The target was a putative methylmalonyl-CoA epimerase, with the sequence: MNQIDHIAIAVFSIQKTARTFSNLFNWEFSDIEVLPNQGVKVSFASLGDLHIELIEPMSDHSTLHTFLIKRGEGLHHIALKSGDIQADLSQLGELGMQLIQKGAQNGANGKRIAFISPKETSGVLIELCEPLKGEKQEDA

The starting binder was a 114-residue nanobody, numbered sequentially along its chain: QVQLVESGGGLVQAEGSLRLSCLVSGDVDLDNAMGWYRQAPGKQREFVARIGLFDRTKYADSVRGRFTISKDNSKKTLYLQMGSLQPEDTAVYYCRLRYDDDYWGQGTQVTVSS

Structure prediction before any mutation:
């Protein structure tokens, strides 16, 4: 848990923000992926081993939409790489950390993720992200 | 409800051209990747072309240079311009949208005579 996998930015429109960052910083964003269980659309730009994730609500009913209305666009969470998410969650539980949800769940690109309560992390939302073994892209 | 309806198929002579359309209905936008697939009788469905973010495109090798995928977000329509058609291009052509589910149209028949 000592490497950043991605930094997530909550946005109203992936296409608009991705174009802005591409124009300013020459970042290349992936095609949009929908995560229905989380109610969001996502797109990633790779900056070496670190990714910038844009997250957009699928609808006005999504929890992310409520976040955007209350907080505006901006930083949403930091994701840390986990080699064994179940072991890391167990270790964090022994240290007194609270999970927002039960255990790990499916995230973008089929990765396993879990969110940690920001109560003990100075209000910073932390995600653990377990990479797939031999990551695969389903382009077609 | 999201629905995809293909049109523009038909019978055409070899070296001819056709333009396929796929009308998307429902509460979706076309920012997600969309594509065309085809299935000839007795064969598996195969990838033809895809268009994604910022209109970036990808083509199967067998159609590269002959087919052009495009979309019109205001009309919610995906297109496939097919040129230099050959008998091997004979198939049912399907459009696909990956959104909250994997949506497919019912297909449009393209038949290329020699």
């Amino acid at each position: 848990m000592n490497q950043i996998d991605h930094i997530a930015i909550a946005v109203f429109s992936i296409q608009k923000t991705a174009r802005t960052f591409s124009n300013l910083f020459n970042w290349e964003f992936s095609d949009i992926e929908v995560l229905p269980n989380q109610g969001v659309k996502v797109s990633f730009a790779s900056l070496g081993d670190l990714h910038i994730e844009l997250i957009e609500p699928m609808s006005d009913h999504s929890t992310l939409h409520t976040f955007l209305i209350k907080r505006g666009e901006g930083l949403h969470h930091i994701a840390l790489k986990s080699g064994d998410i179940q072991a890391d969650l167990s270790q964090l539980g022994e240290l007194g950390m609270q999970l927002i949800q039960k255990g790990a769940q499916n995230g973008a690109n089929g990765k396993r993720i879990a969110f940690i309560s920001p109560k003990e992390t100075s209000g910073v939302l932390i995600e653990l992200c377990e990479p797939l073994k031999g990551e695969k892209q389903e382009d077609a | 409800q999201v629905q995809l309806v293909e049109s523009g198929g038909g019978l055409v002579q070899a070296e001819g051209s056709l333009r396929l359309s796929c009308l998307v209905s429902g509460d979706v936008d076309l920012d997600n990747a969309m594509g065309w697939y085809r299935q000839a009788p007795g064969k598996q469905r195969e990838f033809v072309a895809r268009i994604g973010l910022f209109d970036r495109t990808k083509y199967a090798d067998s159609v590269r240079g002959r087919f052009t995928i495009s979309k019109d977000n205001s009309k919610k329509t995906l297109y496939l311009q097919m040129g230099s058609l050959q008998p091997e291009d004979t198939a049912v052509y399907y459009c696909r949208l990956r959104y909250d589910d994997d949506y497919w149209g019912q297909g449009t028949q393209v038949t290329v005579s020699s």

The target site combined helical residues, including Gln15, Ala18 and Arg19, with a loop from Glu28 to Ile32 and strand residues Val34 and Lys41. Initially, the binder's CDR2 lay against the helix and loop, CDR1 reached Gln15 and Lys41, and CDR3 touched Lys41 and Met58. All structures and binding effects were computed and would need confirming by experiment.

In the first trial, changing the binder's asparagine 32 to histidine and aspartate 101 to threonine strengthened predicted binding. Asn32 had only grazed the target, whereas His32 rested against target Ile32 and Lys41, plausibly because its ring offered more surface. Position 101 made no stable contact either way, and binder Asp29 no longer sat near the like-charged target Glu56. Both substitutions entered the running best.

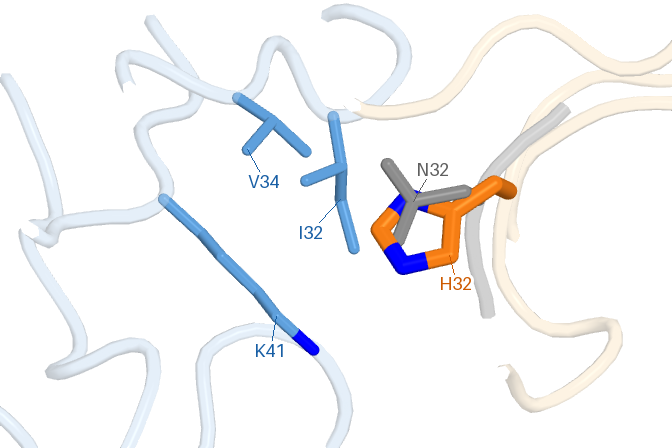
Asparagine 32 to histidine near target Ile32, Val34 and Lys41, with the old side chain gray, the new one orange and target residues blue. Here and below, any dashes link polar atoms that lie close in one sampled model; some don't hold up in repeat predictions, and the text doesn't count them.

Against the running best, the variant with alanine 33 to proline and phenylalanine 54 to tyrosine ranked far lower for predicted binding. Ala33 had contacted target Asp31, and Phe54 the helix. No reliable pose emerged, so backbone strain from proline or a poorly accommodated hydroxyl remained conjectures.

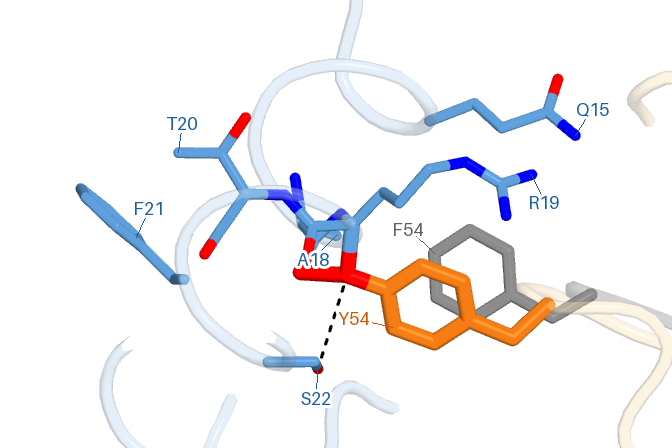
Phenylalanine 54 to tyrosine beside target Gln15, Ala18 and Arg19.

For tyrosine 99 to tryptophan with aspartate 100 to leucine, predicted binding was sharply down. The original CDR3 residues had lain against target Val34 and Pro36, respectively. The variant could not be placed with confidence, and added hydrophobic bulk was only a possible cause.

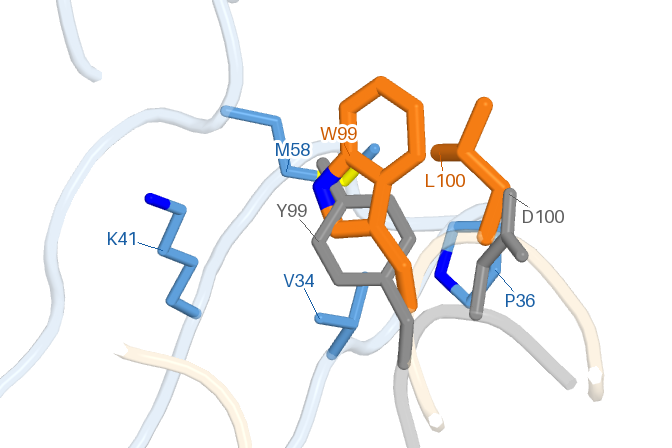
Tyrosine 99 to tryptophan and aspartate 100 to leucine near target Val34 and Pro36.

The verdict on leucine 53 to phenylalanine with tyrosine 99 to tryptophan was, in a word, worse for predicted binding. Leu53 had touched target Ile32 and hydrogen-bonded through the backbone to target Asp31. Larger rings may have crowded this contact or that of Tyr99, but the pose was too uncertain to tell.

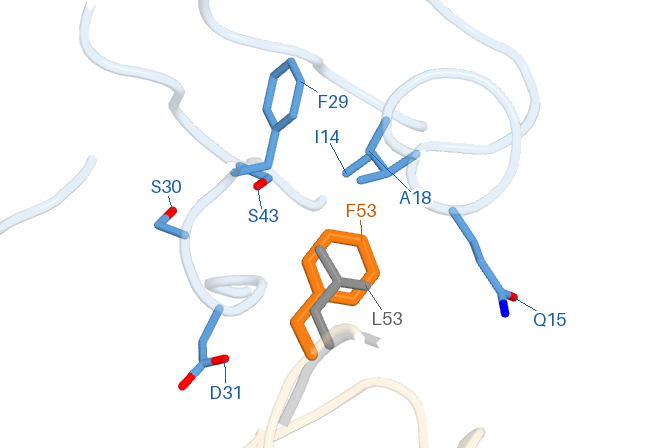
Leucine 53 to phenylalanine near target Gln15, Phe29 and Asp31.

When arginine 96 to serine and aspartate 100 to phenylalanine were introduced, the modelled complex was much weaker. Serine could not reproduce the salt bridge from Arg96 to target Asp139, and phenylalanine put a large ring where Asp100 had met Pro36. No dependable pose showed which mattered.

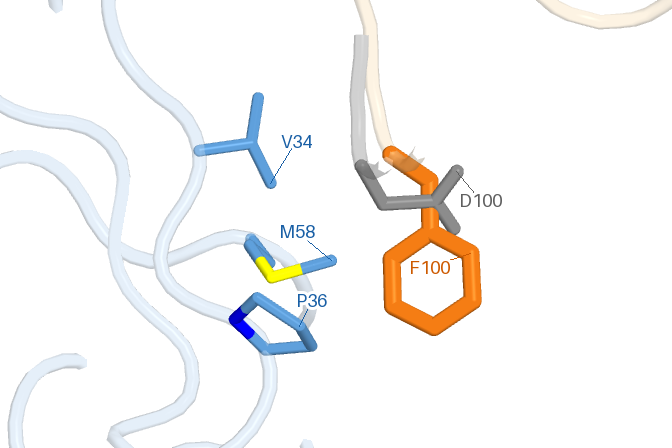
Aspartate 100 to phenylalanine near target Val34, Pro36 and Met58.

Reverting histidine 32 to asparagine while changing methionine 34 to arginine weakened predicted binding. Packing against target Ile32 and Lys41 faded, and binder Asp29 again approached target Glu56. Binder position 34 had no lasting contact in either form. This mirrored the first trial and supported a role for His32, without isolating it.

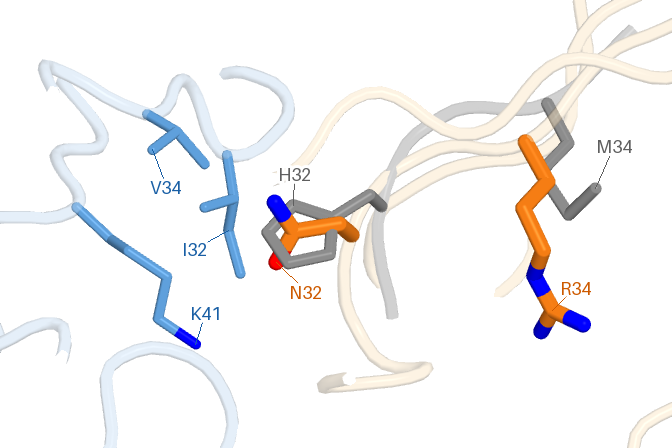
Histidine 32 to asparagine and methionine 34 to arginine, with target Ile32, Val34 and Lys41.

A variant combining leucine 53 to phenylalanine, phenylalanine 54 to valine and tyrosine 99 to phenylalanine ranked far below the running best for predicted binding. It reshaped the side chains facing the target's loop, helix and Val34 at once, and its uncertain placement left the loss unexplained.

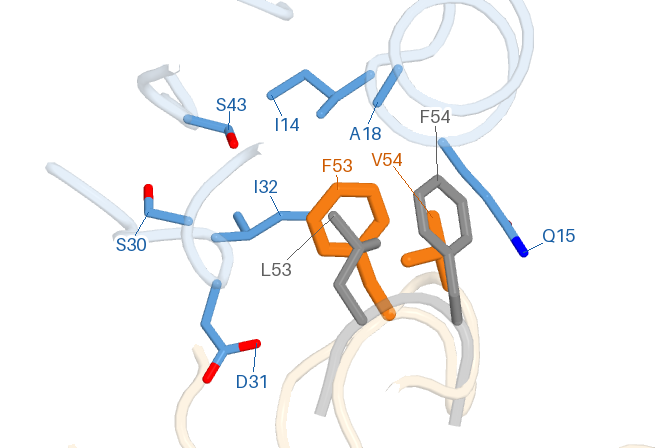
Leucine 53 to phenylalanine and phenylalanine 54 to valine near target Gln15, Ala18 and Ile32.

With alanine 33 to proline, leucine 53 to tyrosine and arginine 96 to asparagine, predicted binding fell steeply. Ala33 and Leu53 had both engaged target Asp31, and neutral asparagine could not sustain the salt bridge to Asp139. As with earlier aromatic replacements of Leu53, no credible pose was found.

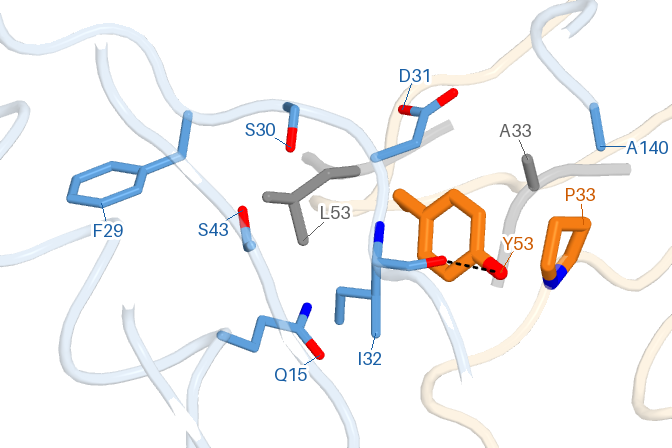
Leucine 53 to tyrosine and alanine 33 to proline near target Phe29, Asp31 and Ile32.

Arginine 50 to lysine with leucine 53 to isoleucine was predicted to be worse. Lys50 formed a salt bridge with target Asp31, which Arg50 had only brushed, but binder Arg56 lost its own bridge to that residue. Ile53 kept the backbone hydrogen bond while packing against Asp31 instead of target Ile32, perhaps a poorer partner for a hydrophobic side chain.

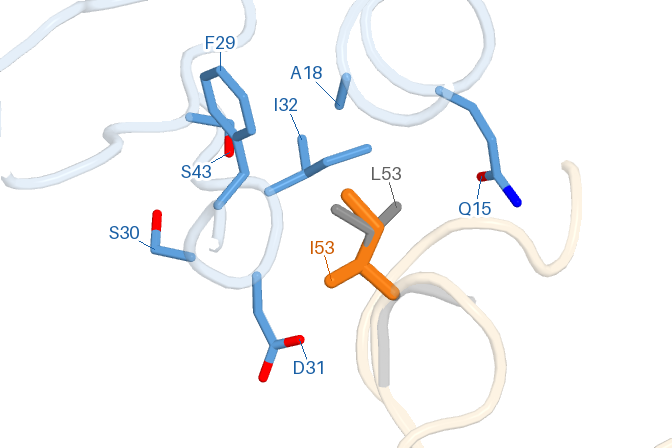
Leucine 53 to isoleucine near target Phe29, Asp31 and Ile32.

On introducing aspartate 31 to leucine, phenylalanine 54 to leucine and arginine 98 to lysine, the modelled complex was tighter. Leu31 settled against target Gln15, which the aspartate had scarcely reached. Leu54 retained Ala18 and Arg19, and its smaller size may have helped neighbouring Leu53 reach target Ile14 and Phe29. The gain came despite the loss of salt bridges from binder position 98 to Glu138 and from Arg56 to target Asp31. All three substitutions were carried forward.

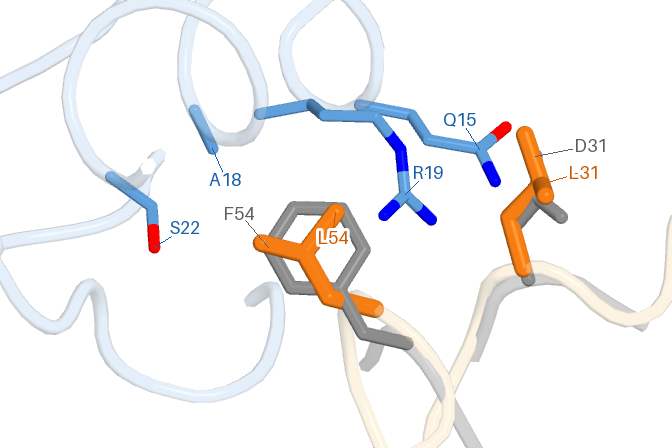
Aspartate 31 to leucine and phenylalanine 54 to leucine beside target Gln15, Ala18 and Arg19.

Changing glycine 52 to lysine and aspartate 100 to asparagine greatly weakened predicted binding. Lys52 pressed against target Asp31 without forming a salt bridge, and Asn100 against Val34, both firmer contacts than before. However, Leu53 lost target Ile14 and Phe29, suggesting that a side chain at position 52 may have displaced CDR2.

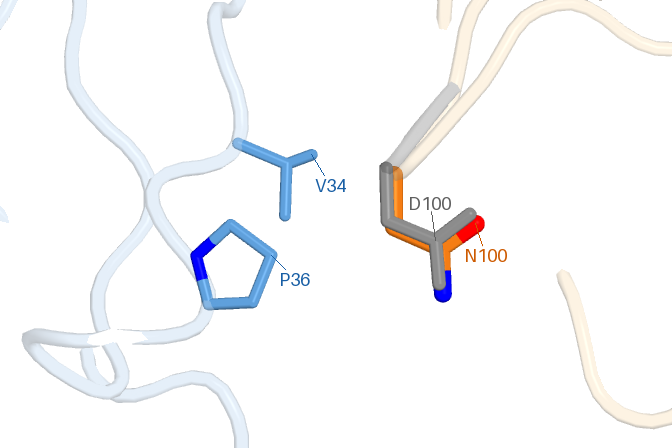
Aspartate 100 to asparagine near target Val34 and Pro36.

Compared with the running best, leucine 54 to asparagine with arginine 56 to leucine ranked far lower for predicted binding. Asparagine made the helix contact polar, while leucine could supply neither the salt bridge from Arg56 to target Glu28 nor its hydrogen bond to the Phe29 backbone. Either could have contributed, and the pose was unresolved.

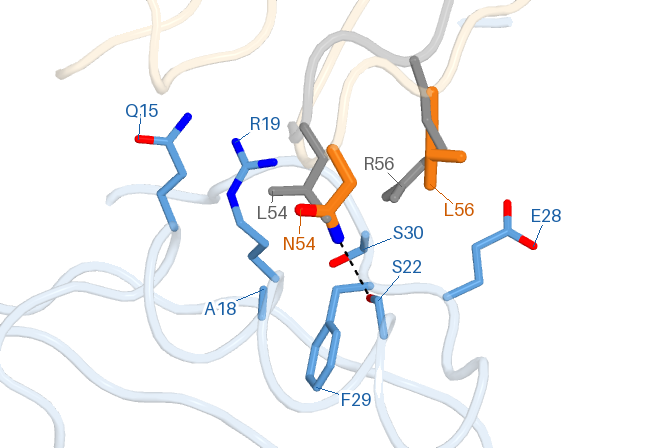
Leucine 54 to asparagine and arginine 56 to leucine near target Ala18, Arg19, Glu28 and Phe29.

For leucine 31 to histidine with aspartate 100 to threonine, predicted binding was up. His31 maintained contact with target Gln15, and small, uncharged Thr100 packed against Pro36, by then only skimmed by the aspartate. Binder Asp29 and Arg56 gained salt bridges to target Lys41 and Asp31, respectively, and Leu54 reached Gln15. The benefit thus appeared distributed, and the pair joined the running best.

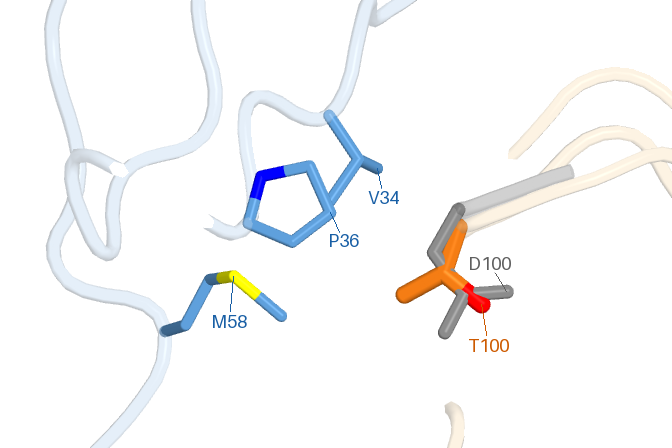
Aspartate 100 to threonine near target Val34, Pro36 and Met58.

The combination of histidine 32 to glycine, leucine 53 to phenylalanine and leucine 54 to isoleucine was much worse in predicted binding. Glycine removed a ring that now also hydrogen-bonded to target Lys41, while the other substitutions altered both leucines facing the helix. No trustworthy pose was obtained to separate these effects.

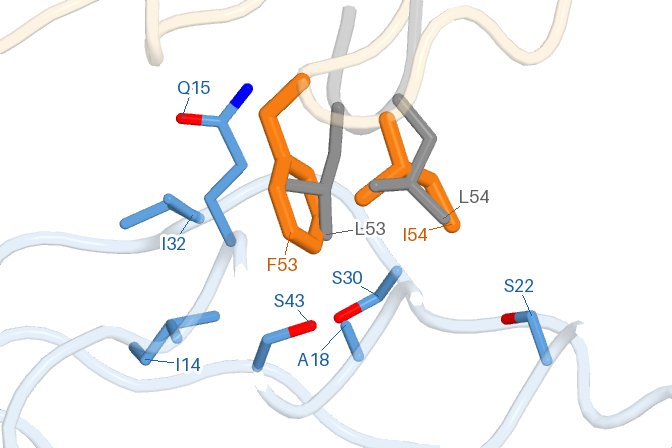
Leucine 53 to phenylalanine and leucine 54 to isoleucine near target Ile14, Gln15, Ala18 and Ile32.

When glycine 52 to aspartate, tyrosine 99 to phenylalanine and threonine 100 to proline were introduced, the complex was predicted to be far weaker. Position 52 had bordered target Asp31, so crowding or charge repulsion was plausible, as was disruption of the CDR3 contacts with Val34 and Pro36. The binding geometry remained uncertain.

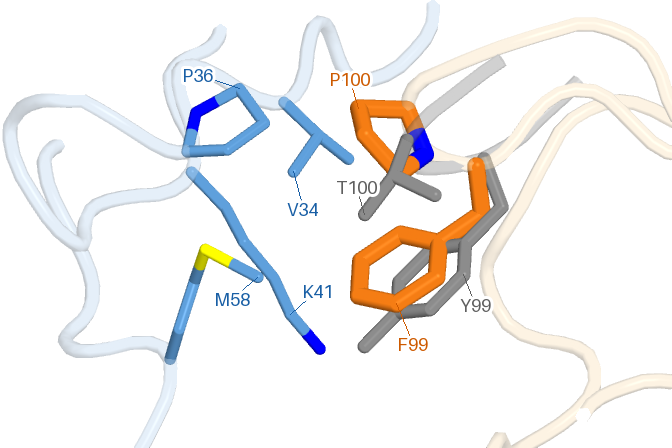
Tyrosine 99 to phenylalanine and threonine 100 to proline, superimposed on the earlier design's pose near target Val34 and Pro36.

Changing leucine 53 to isoleucine and leucine 54 to valine reduced predicted binding. Ile53 gained target Ala18 and Asp31 but surrendered Ile14, Gln15 and Ile32, and Arg56 lost its bridge to Asp31. A backbone hydrogen bond from Val54 to Gln15 and a salt bridge from binder Asp55 to Arg19 did not compensate. Branching close to the backbone apparently suited this surface less well than leucine's shape.

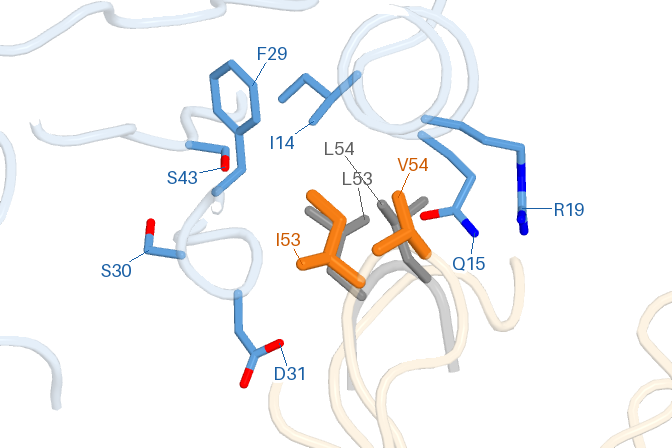
Leucine 53 to isoleucine and leucine 54 to valine near target Ile14, Gln15, Arg19 and Phe29.

The variant with arginine 50 to tyrosine, tyrosine 99 to tryptophan and threonine 100 to isoleucine ranked far beneath the running best for predicted binding. Tyr50 offered target Asp31 a hydrogen bond in place of a salt bridge, Trp99 hardly met Val34, and Ile100 contacted Met58 instead of Pro36. Lost charge pairing and shifted CDR3 packing probably both contributed.

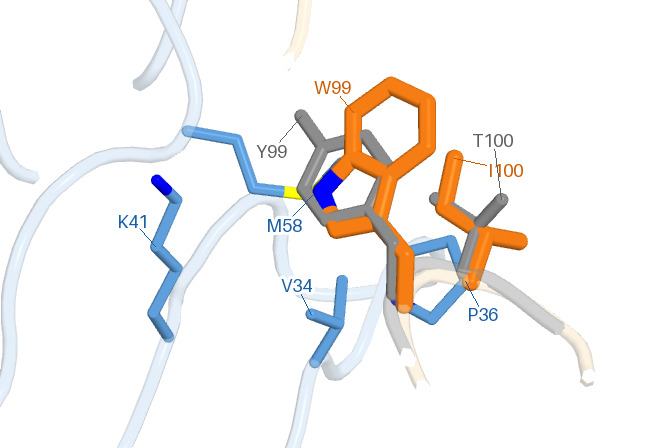
Tyrosine 99 to tryptophan and threonine 100 to isoleucine near target Val34, Pro36 and Met58.

The overall best design came from the thirteenth trial and differed from the start at His31, His32, Leu54, Lys98, Thr100 and Thr101. Its predicted binding was far better than the starting nanobody's, with moderate confidence in the interface.

Its sequence was: QVQLVESGGGLVQAEGSLRLSCLVSGDVDLHHAMGWYRQAPGKQREFVARIGLLDRTKYADSVRGRFTISKDNSKKTLYLQMGSLQPEDTAVYYCRLKYTTDYWGQGTQVTVSS

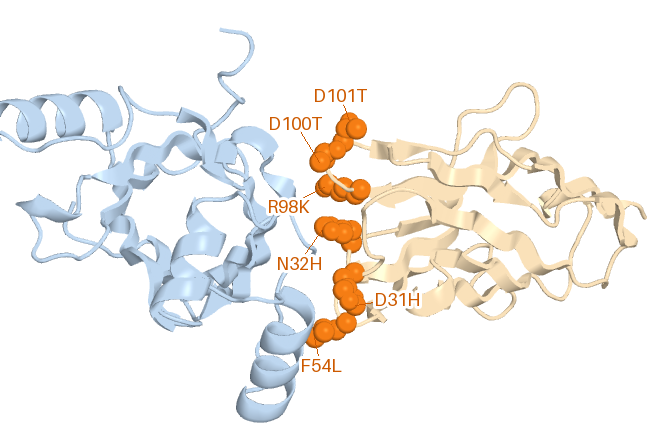
The final complex, with the target pale blue, the binder pale orange and side chains differing from the start as orange spheres.

Although no substitution was tested alone, the predictions favored a binder centred on two CDR2 leucines, with Leu53 against target Ile14, Gln15, Phe29 and Ile32, and Leu54 along Gln15, Ala18 and Arg19. Beside them, they favored positively charged Arg50 and Arg56 facing the acidic loop that carried target Glu28 and Asp31. In CDR1, the preferred arrangement placed His31 against Gln15, and His32 and Asp29 against Lys41. In CDR3, it placed Tyr99 on Val34 and a small, neutral Thr100 on Pro36. The predictions argued against aromatics or isoleucine at binder position 53, charged replacements for Gly52, proline at 33, replacement of Tyr99 or Arg96, and large hydrophobic residues at 100.